How does a binder grip a helical surface where greasy side chains lie among charged ones? The target, a DUF2489 domain-containing protein from Gammaproteobacteria, presents leucine, isoleucine, valine and aromatic rings alongside several acids. A binder must cover the nonpolar parts without stranding polar groups that would otherwise pair with water.

The target sequence is: MNASERKNITNLAQKIIDGSINIIEGCRQISSLKIEKEMRDNSDFLIIRGFESETDEYPLGIVRKNYNQESLRKLDKEIMTYLNESKPVILEACKNLIKKYGNSNV

The starting binder, a nanobody, is: QVQLQESGGGLVQAGGSLRLSCAASGNIVSTNVMGWYRQAPGKEREFVAAILPRGGTEYADSVKGRFTISRDNAKNTVYLQMNSLKPEDTAVYYCASNGTKYWGQGTQVTVSS

Backbone model:
Amino acid sequence: MNASERKNITNLAQKIIDGSINIIEGCRQISSLKIEKEMRDNSDFLIIRGFESETDEYPLGIVRKNYNQESLRKLDKEIMTYLNESKPVILEACKNLIKKYGNSNV
Amino acid sequence: QVQLQESGGGLVQAGGSLRLSCAASGNIVSTNVMGWYRQAPGKEREFVAAILPRGGTEYADSVKGRFTISRDNAKNTVYLQMNSLKPEDTAVYYCASNGTKYWGQGTQVTVSS
């Protein structure tokens, strides 16, 4: 695995941990990375991909203006309930990805 | 505290099937990521399968198409249906909850050639 691929996944994972990116958007970006097969078989990556797949229809950003307010309130409540238990698992997966693929140089 | 108890392991011939069960002490199976891992002698513990809160599943490549993870929320239990077993599947199988934070004691699966 090249250094660029390691940097891409660890940067995104750190942004999720730091809260500088929306956690669902972060999972979408990690899941869309073009990475080698050995990395795609990593359990932490597979867990994040599973969360992305379960939340892929949740509206973020500009697409939200295509929804009526009642629909948005319902969707937002459902995702908050989902994330109440799922967020710690996503964060642990992100920490593990950084530990495994993180740069050993400062 | 979460307690996980695996059962259903045993000795089976290659090509056979087994179903593992993991009973949880809390009402967590419907809301947590549940998973199966395995460890063969002299090897690191490796991922086998996971089931996510809305029913999505993920599998290691080595078991995909042969193993099926499922759950019964009413029984607070997770299952691993293992078909077309190979000697390479011989390992202690562990149930895990909330990522890898909670583990059961494991159940031995031995596949004879």

Numbering runs sequentially along each chain, with no antibody scheme. All structures and binding outcomes here come from computer prediction rather than measurement.

At the start, the binder's CDR2 loop lies against target Gly50, Phe51, Glu54 and Tyr82. Its framework Phe47 rests on target Ser43 and Leu46, while CDR1 and CDR3 reach target Val89 and Glu92, respectively. Each step mutates the working design, meaning the best binder so far.

## Step 1: E58D

Q: Binder Glu58, in CDR2, packs against target Leu46 and Gly50, forms a salt bridge with Arg49 and hydrogen-bonds to the Gly50 backbone. How would you describe the impact of E58D on binding?

A: Strongly negative, most likely, so Glu58 stays. No reliable pose emerges. Aspartate keeps the charge but is one carbon shorter, which suggests that reach matters here.

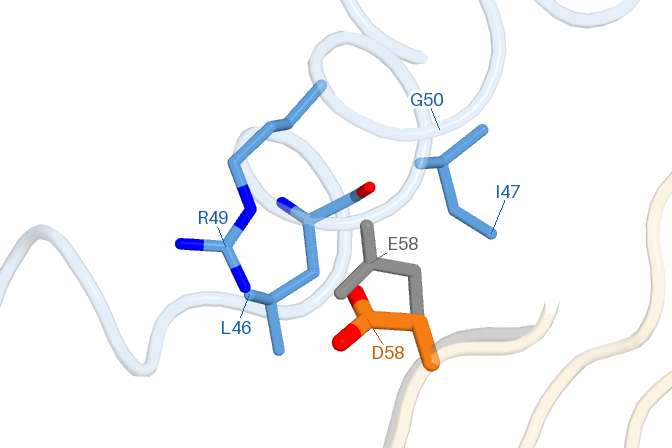
E58D on the earlier pose near target Leu46, Arg49 and Gly50, with the old side chain gray, the new one orange and target residues blue. Dashes in these pictures mark polar contacts in a single prediction; a bond that most other predictions lack is treated as absent in the text.

## Step 2: E58Q+G99Q

Q: Binder Glu58 has those same contacts, while Gly99, in CDR3, only grazes target Val89 and Glu92. Is the effect of E58Q+G99Q on predicted affinity positive, negative or null?

A: Positive, and both mutations enter the working design. Gln58 keeps the packing but gives up the salt bridge and hydrogen bond. Gln99 hydrogen-bonds to target Asp44 and packs against Ile47, Val89 and Ala93.

Elsewhere, binder Asp61 gains a backbone hydrogen bond with target Asp41, binder Asn98 meets target Val89, and binder Thr100 loses its bond to target Glu92. Covering more surface may help, but neither mutation can take the credit alone.

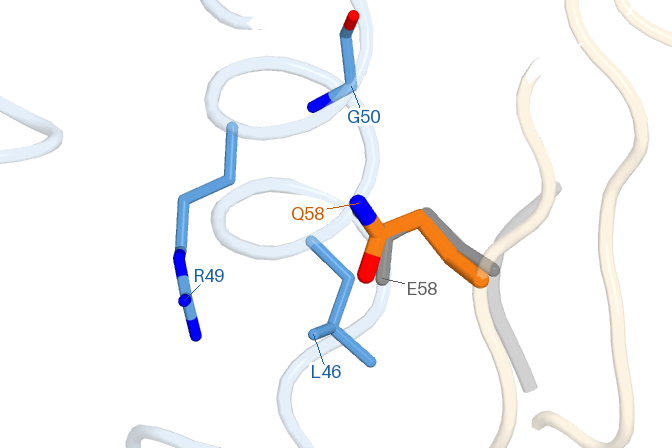
E58Q beside target Leu46, Arg49 and Gly50.

## Step 3: L52I

Q: Binder Leu52, in CDR2, sits against target Gly50 and Phe51. Would ordering L52I give me a better binder than I have now?

A: No, a far worse one is predicted, with no dependable pose, and Leu52 remains. Isoleucine is equally greasy but branches nearer the backbone, so this spot probably selects for shape.

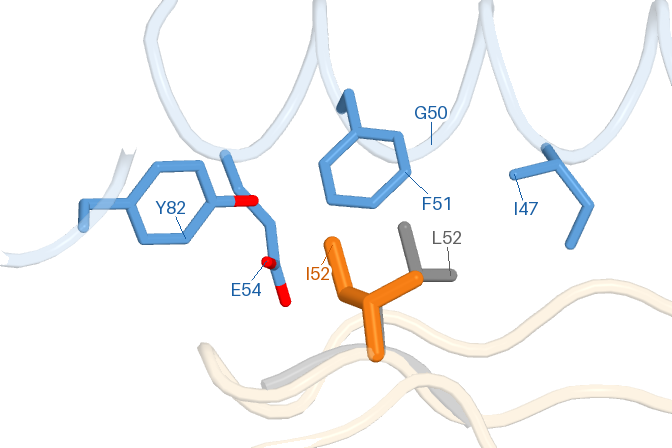
L52I on the earlier pose near target Gly50 and Phe51.

## Step 4: Q58W+Q99W

Q: Binder Gln58 touches target Leu46 and Gly50, and binder Gln99 contacts target Asp44, Ile47, Val89 and Ala93. How would you describe the impact of Q58W+Q99W on binding?

A: Very negative, most likely, and both glutamines stay. The complex cannot be modelled with confidence. Two large, rigid rings may overcrowd the interface, though this step cannot apportion the blame.

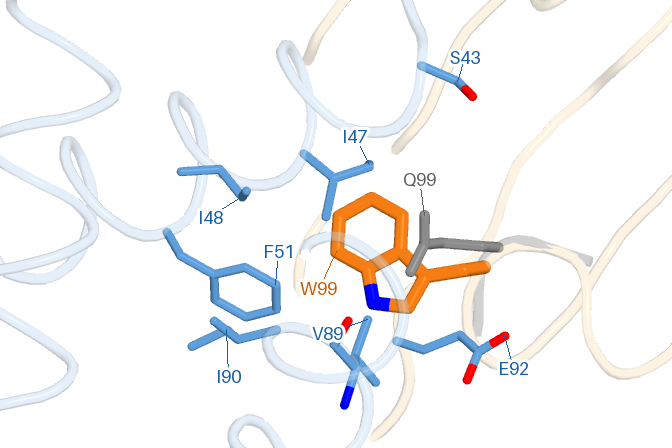
Q99W on the earlier pose near target Ile47, Phe51 and Val89.

## Step 5: V33L+A50D

Q: Binder Val33, in CDR1, packs against target Phe51 and Val89, while binder Ala50, in CDR2, brushes target Ile47. Is the effect of V33L+A50D on predicted affinity positive, negative or null?

A: Sharply negative, and the pair is dropped. No convincing pose is found. Leucine may be too large, or aspartate may bring an unpaired charge against nonpolar surface, and either could suffice.

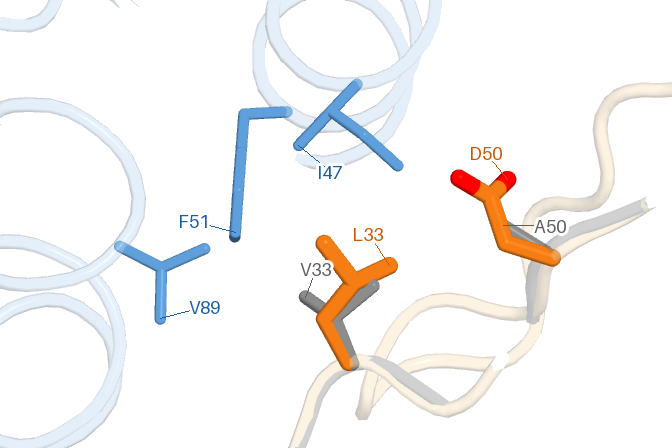
V33L+A50D on the earlier pose near target Ile47, Phe51 and Val89.

## Step 6: Q99F

Q: Binder Gln99 hydrogen-bonds to target Asp44 and lies against Ile47, Val89 and Ala93. Would ordering Q99F give me a better binder?

A: No, it is expected to be much worse, so Gln99 is kept. The binder has no trustworthy placement. Despite the greasy neighbours, a stiff ring that cannot replace the amide's hydrogen bond seems a poor fit.

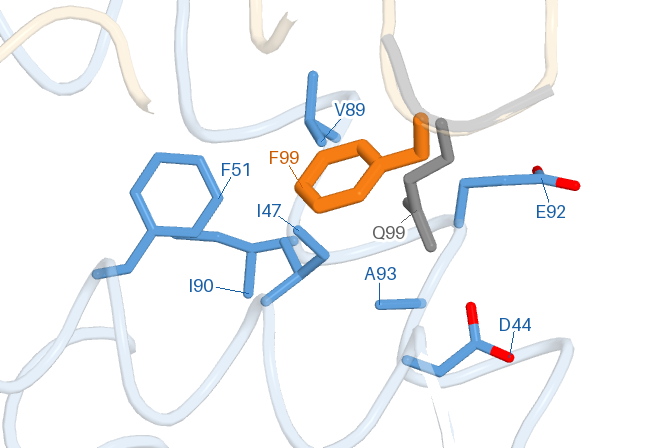
Q99F on the earlier pose near target Asp44, Ile47, Val89 and Ala93.

## Step 7: R54F

Q: Binder Arg54, in CDR2, packs against target Glu54 and Tyr82. It hydrogen-bonds to that glutamate both through its own backbone and to the target's backbone. How would you describe the impact of R54F on binding?

A: Heavily negative, most likely, and Arg54 stays. The pose becomes uncertain. Phenylalanine might pack against tyrosine, but it lacks arginine's hydrogen-bond donors and positive charge, which plausibly suit this acidic neighbourhood.

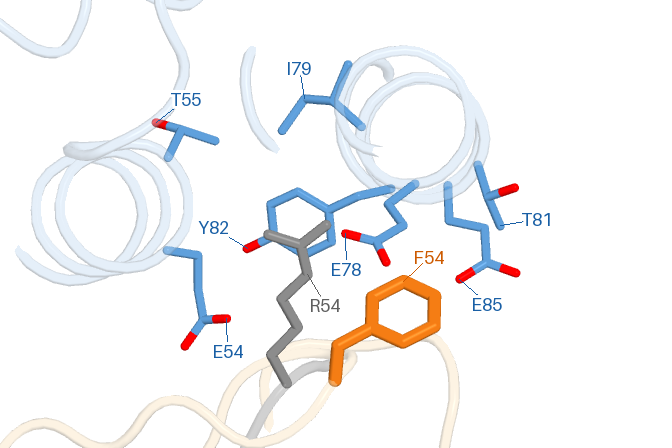
R54F near target Glu54, Glu78 and Tyr82.

## Step 8: P53V+R54K

Q: Binder Pro53, in CDR2, rests on target Phe51 and Tyr82, next to binder Arg54 with its bonds to target Glu54. Is the effect of P53V+R54K on predicted affinity positive, negative or null?

A: Negative by a wide margin, so neither mutation is kept. No clear pose results. Preserving the charge does not rescue this pair: the loop may need proline's rigidity, arginine's broad hydrogen-bonding tip, or both.

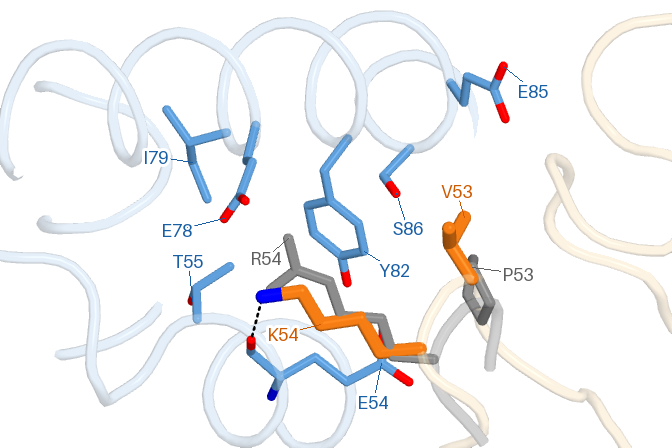
P53V+R54K near target Glu54, Tyr82 and Glu85.

## Step 9: Q58W

Q: Binder Gln58 lies against target Leu46 and Gly50. Would ordering Q58W alone give me a better binder?

A: No, the prediction is far worse and offers no reliable pose, so Gln58 remains. This mutation is enough to account for the result of step 4. Tryptophan is probably too bulky so close to the target helix.

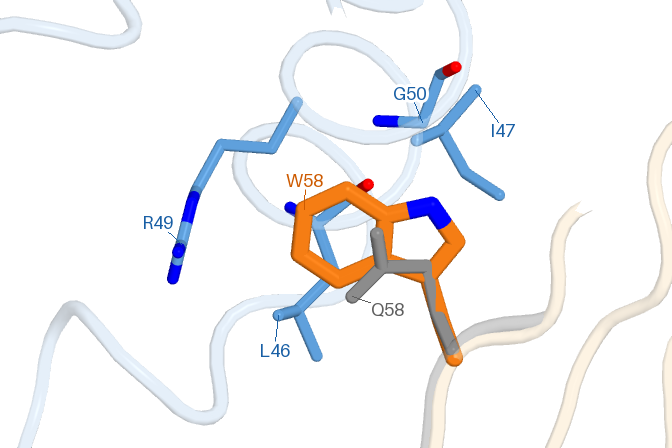
Q58W on the earlier pose near target Leu46, Arg49 and Gly50.

## Step 10: G56V

Q: Binder Gly56, in CDR2, makes a backbone hydrogen bond to target Glu54. How would you describe the impact of G56V on binding?

A: Positive, most likely, and Val56 joins the working design. It preserves that bond and adds packing against target Ser53 and Glu54, while binder Gln58 gains a hydrogen bond to the target's Leu46 backbone. Valine appears to fill unused space and may help seat the loop.

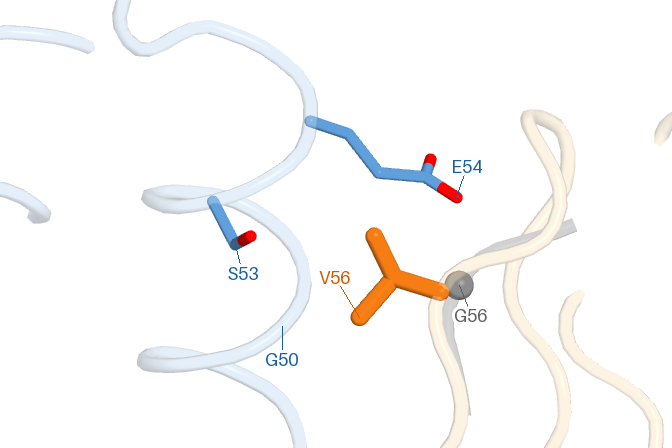
G56V beside target Gly50, Ser53 and Glu54.

## Step 11: P53A

Q: Binder Pro53 now packs against target Tyr82. Is the effect of P53A on predicted affinity positive, negative or null?

A: Strongly negative, so proline stays. Ala53 only skims target Glu54 and Tyr82. Binder Val56 picks up target Gly50, but binder Val33 loses target Phe51. Proline's ring probably supplies both a packing surface and a loop shape that other contacts rely on.

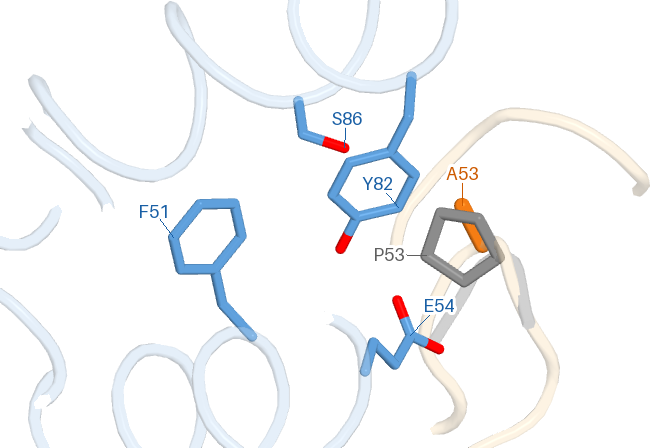
P53A near target Phe51, Glu54 and Tyr82.

## Step 12: Q58M

Q: Binder Gln58 packs against target Leu46 and hydrogen-bonds to its backbone. Would ordering Q58M give me a better binder?

A: No, a worse one is predicted, and Gln58 is retained. Met58 still touches target Leu46, but the hydrogen bond is gone. Similar length seems to preserve the fit, while a polar tip adds something methionine cannot.

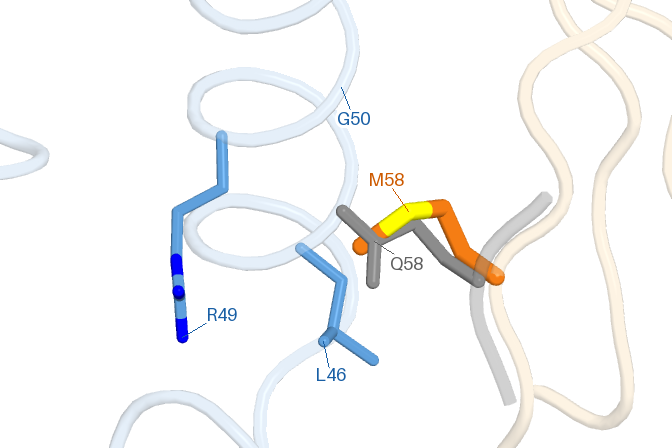
Q58M beside target Leu46, Arg49 and Gly50.

## Step 13: V56E

Q: Binder Val56 touches target Ser53 and Glu54, with a backbone hydrogen bond to the latter. How would you describe the impact of V56E on binding?

A: Negative, most likely, so Val56 stays. Glu56 keeps those contacts, reaches target Gly50 and hydrogen-bonds to Ser53, but binder Gln58 loses its bond to the target's Leu46 backbone. That loss, or placing an acid beside target Glu54, may outweigh the additions.

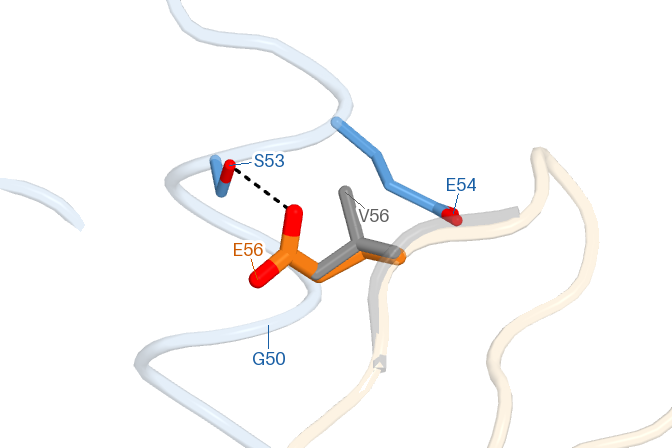
V56E beside target Gly50, Ser53 and Glu54.

## Step 14: R54N+Q58N

Q: Binder Arg54 engages target Glu54 and Tyr82, and binder Gln58 holds target Leu46. Is the effect of R54N+Q58N on predicted affinity positive, negative or null?

A: Severely negative, with no credible pose, and both mutations are discarded. Asparagine can hydrogen-bond but may be too short at either position. That would echo step 1, although the two effects cannot be separated.

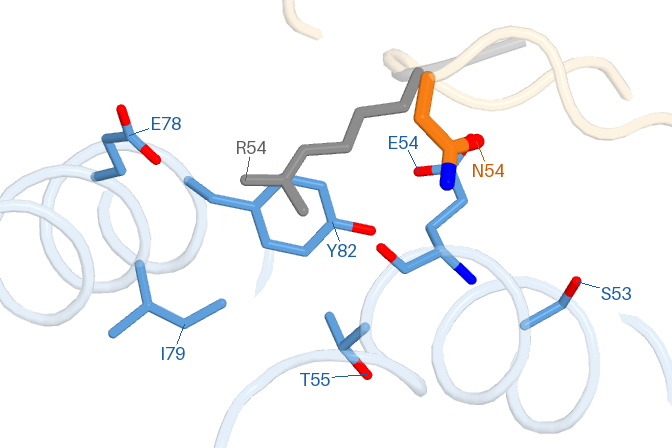
R54N on the earlier pose near target Glu54, Glu78 and Tyr82.

## Step 15: N98L

Q: Binder Asn98, in CDR3, leans on target Val89. Would ordering N98L give me a better binder?

A: Yes, a better binder is predicted, and Leu98 enters the working design. It touches both target Ile47 and Val89, while binder Gln99 trades its hydrogen bond to target Asp44 for one to the Glu85 backbone. Leucine probably suits this greasy patch because it covers it without burying an amide.

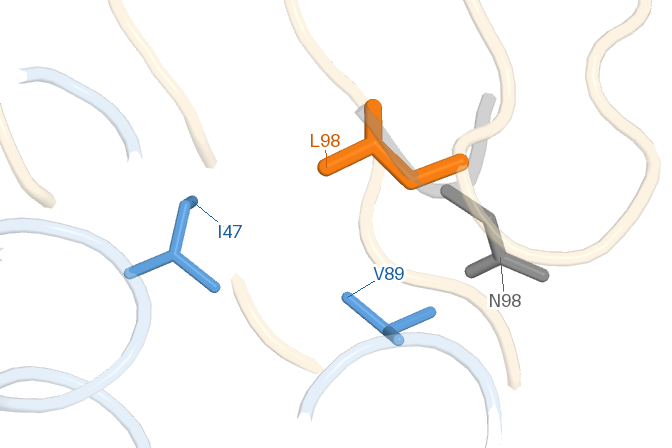
N98L beside target Ile47 and Val89.

## Step 16: V56S+Q99E

Q: Binder Val56 contacts target Ser53 and Glu54, while binder Gln99 packs against target Val89 and bonds to the Glu85 backbone. How would you describe the impact of V56S+Q99E on binding?

A: Negative, most likely, and the working design stands. Ser56 adds a hydrogen bond to target Glu54 but loses Ser53. Glu99 keeps target Val89 but cannot donate to the Glu85 backbone, and binder Gln58 loses its hydrogen bond too. Either mutation could be responsible.

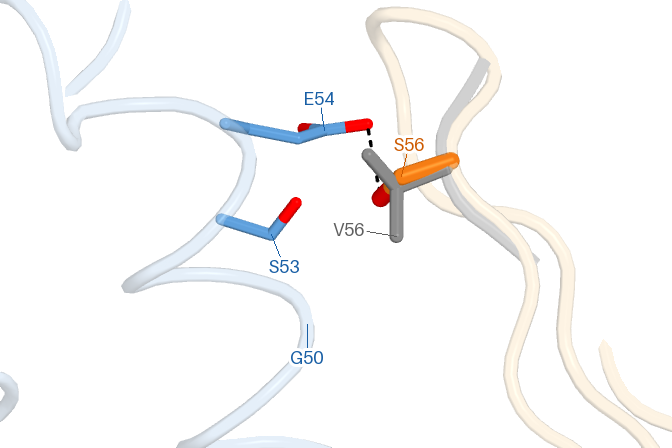
V56S beside target Gly50, Ser53 and Glu54.

## What this target wants

The best design carries G56V+E58Q+N98L+G99Q. It has a confidently modelled interface and is predicted to bind far better than the starting nanobody.

Its sequence is: QVQLQESGGGLVQAGGSLRLSCAASGNIVSTNVMGWYRQAPGKEREFVAAILPRGVTQYADSVKGRFTISRDNAKNTVYLQMNSLKPEDTAVYYCASLQTKYWGQGTQVTVSS

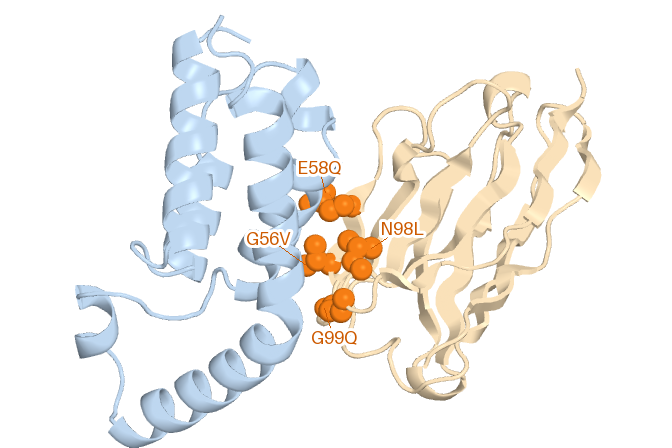
The final complex, with the target pale blue, the binder pale orange and side chains that differ from the start as orange spheres.

The predictions favor a closely fitted CDR2: leucine at binder position 52 against target Gly50 and Phe51, proline at 53 against Tyr82, and arginine at 54 against Glu54 and Tyr82. The backbone of binder residues 54 to 56 hydrogen-bonds to target Glu54, with compact, nonpolar valine preferred at 56. Binder position 58 appears to need glutamine's reach and a polar tip, but can do without a salt bridge.

In CDR3, they favor leucine at 98 over target Ile47 and Val89, and glutamine at 99 to combine packing with hydrogen-bond donation. Binder Val33 and Phe47 add contacts with target Phe51 and Leu46, respectively, though neither is tested alone.

They disfavor aromatic rings at binder positions 54, 58 and 99, a shorter side chain at 58, an acid at 56, and even modest reshaping at 52 or 53.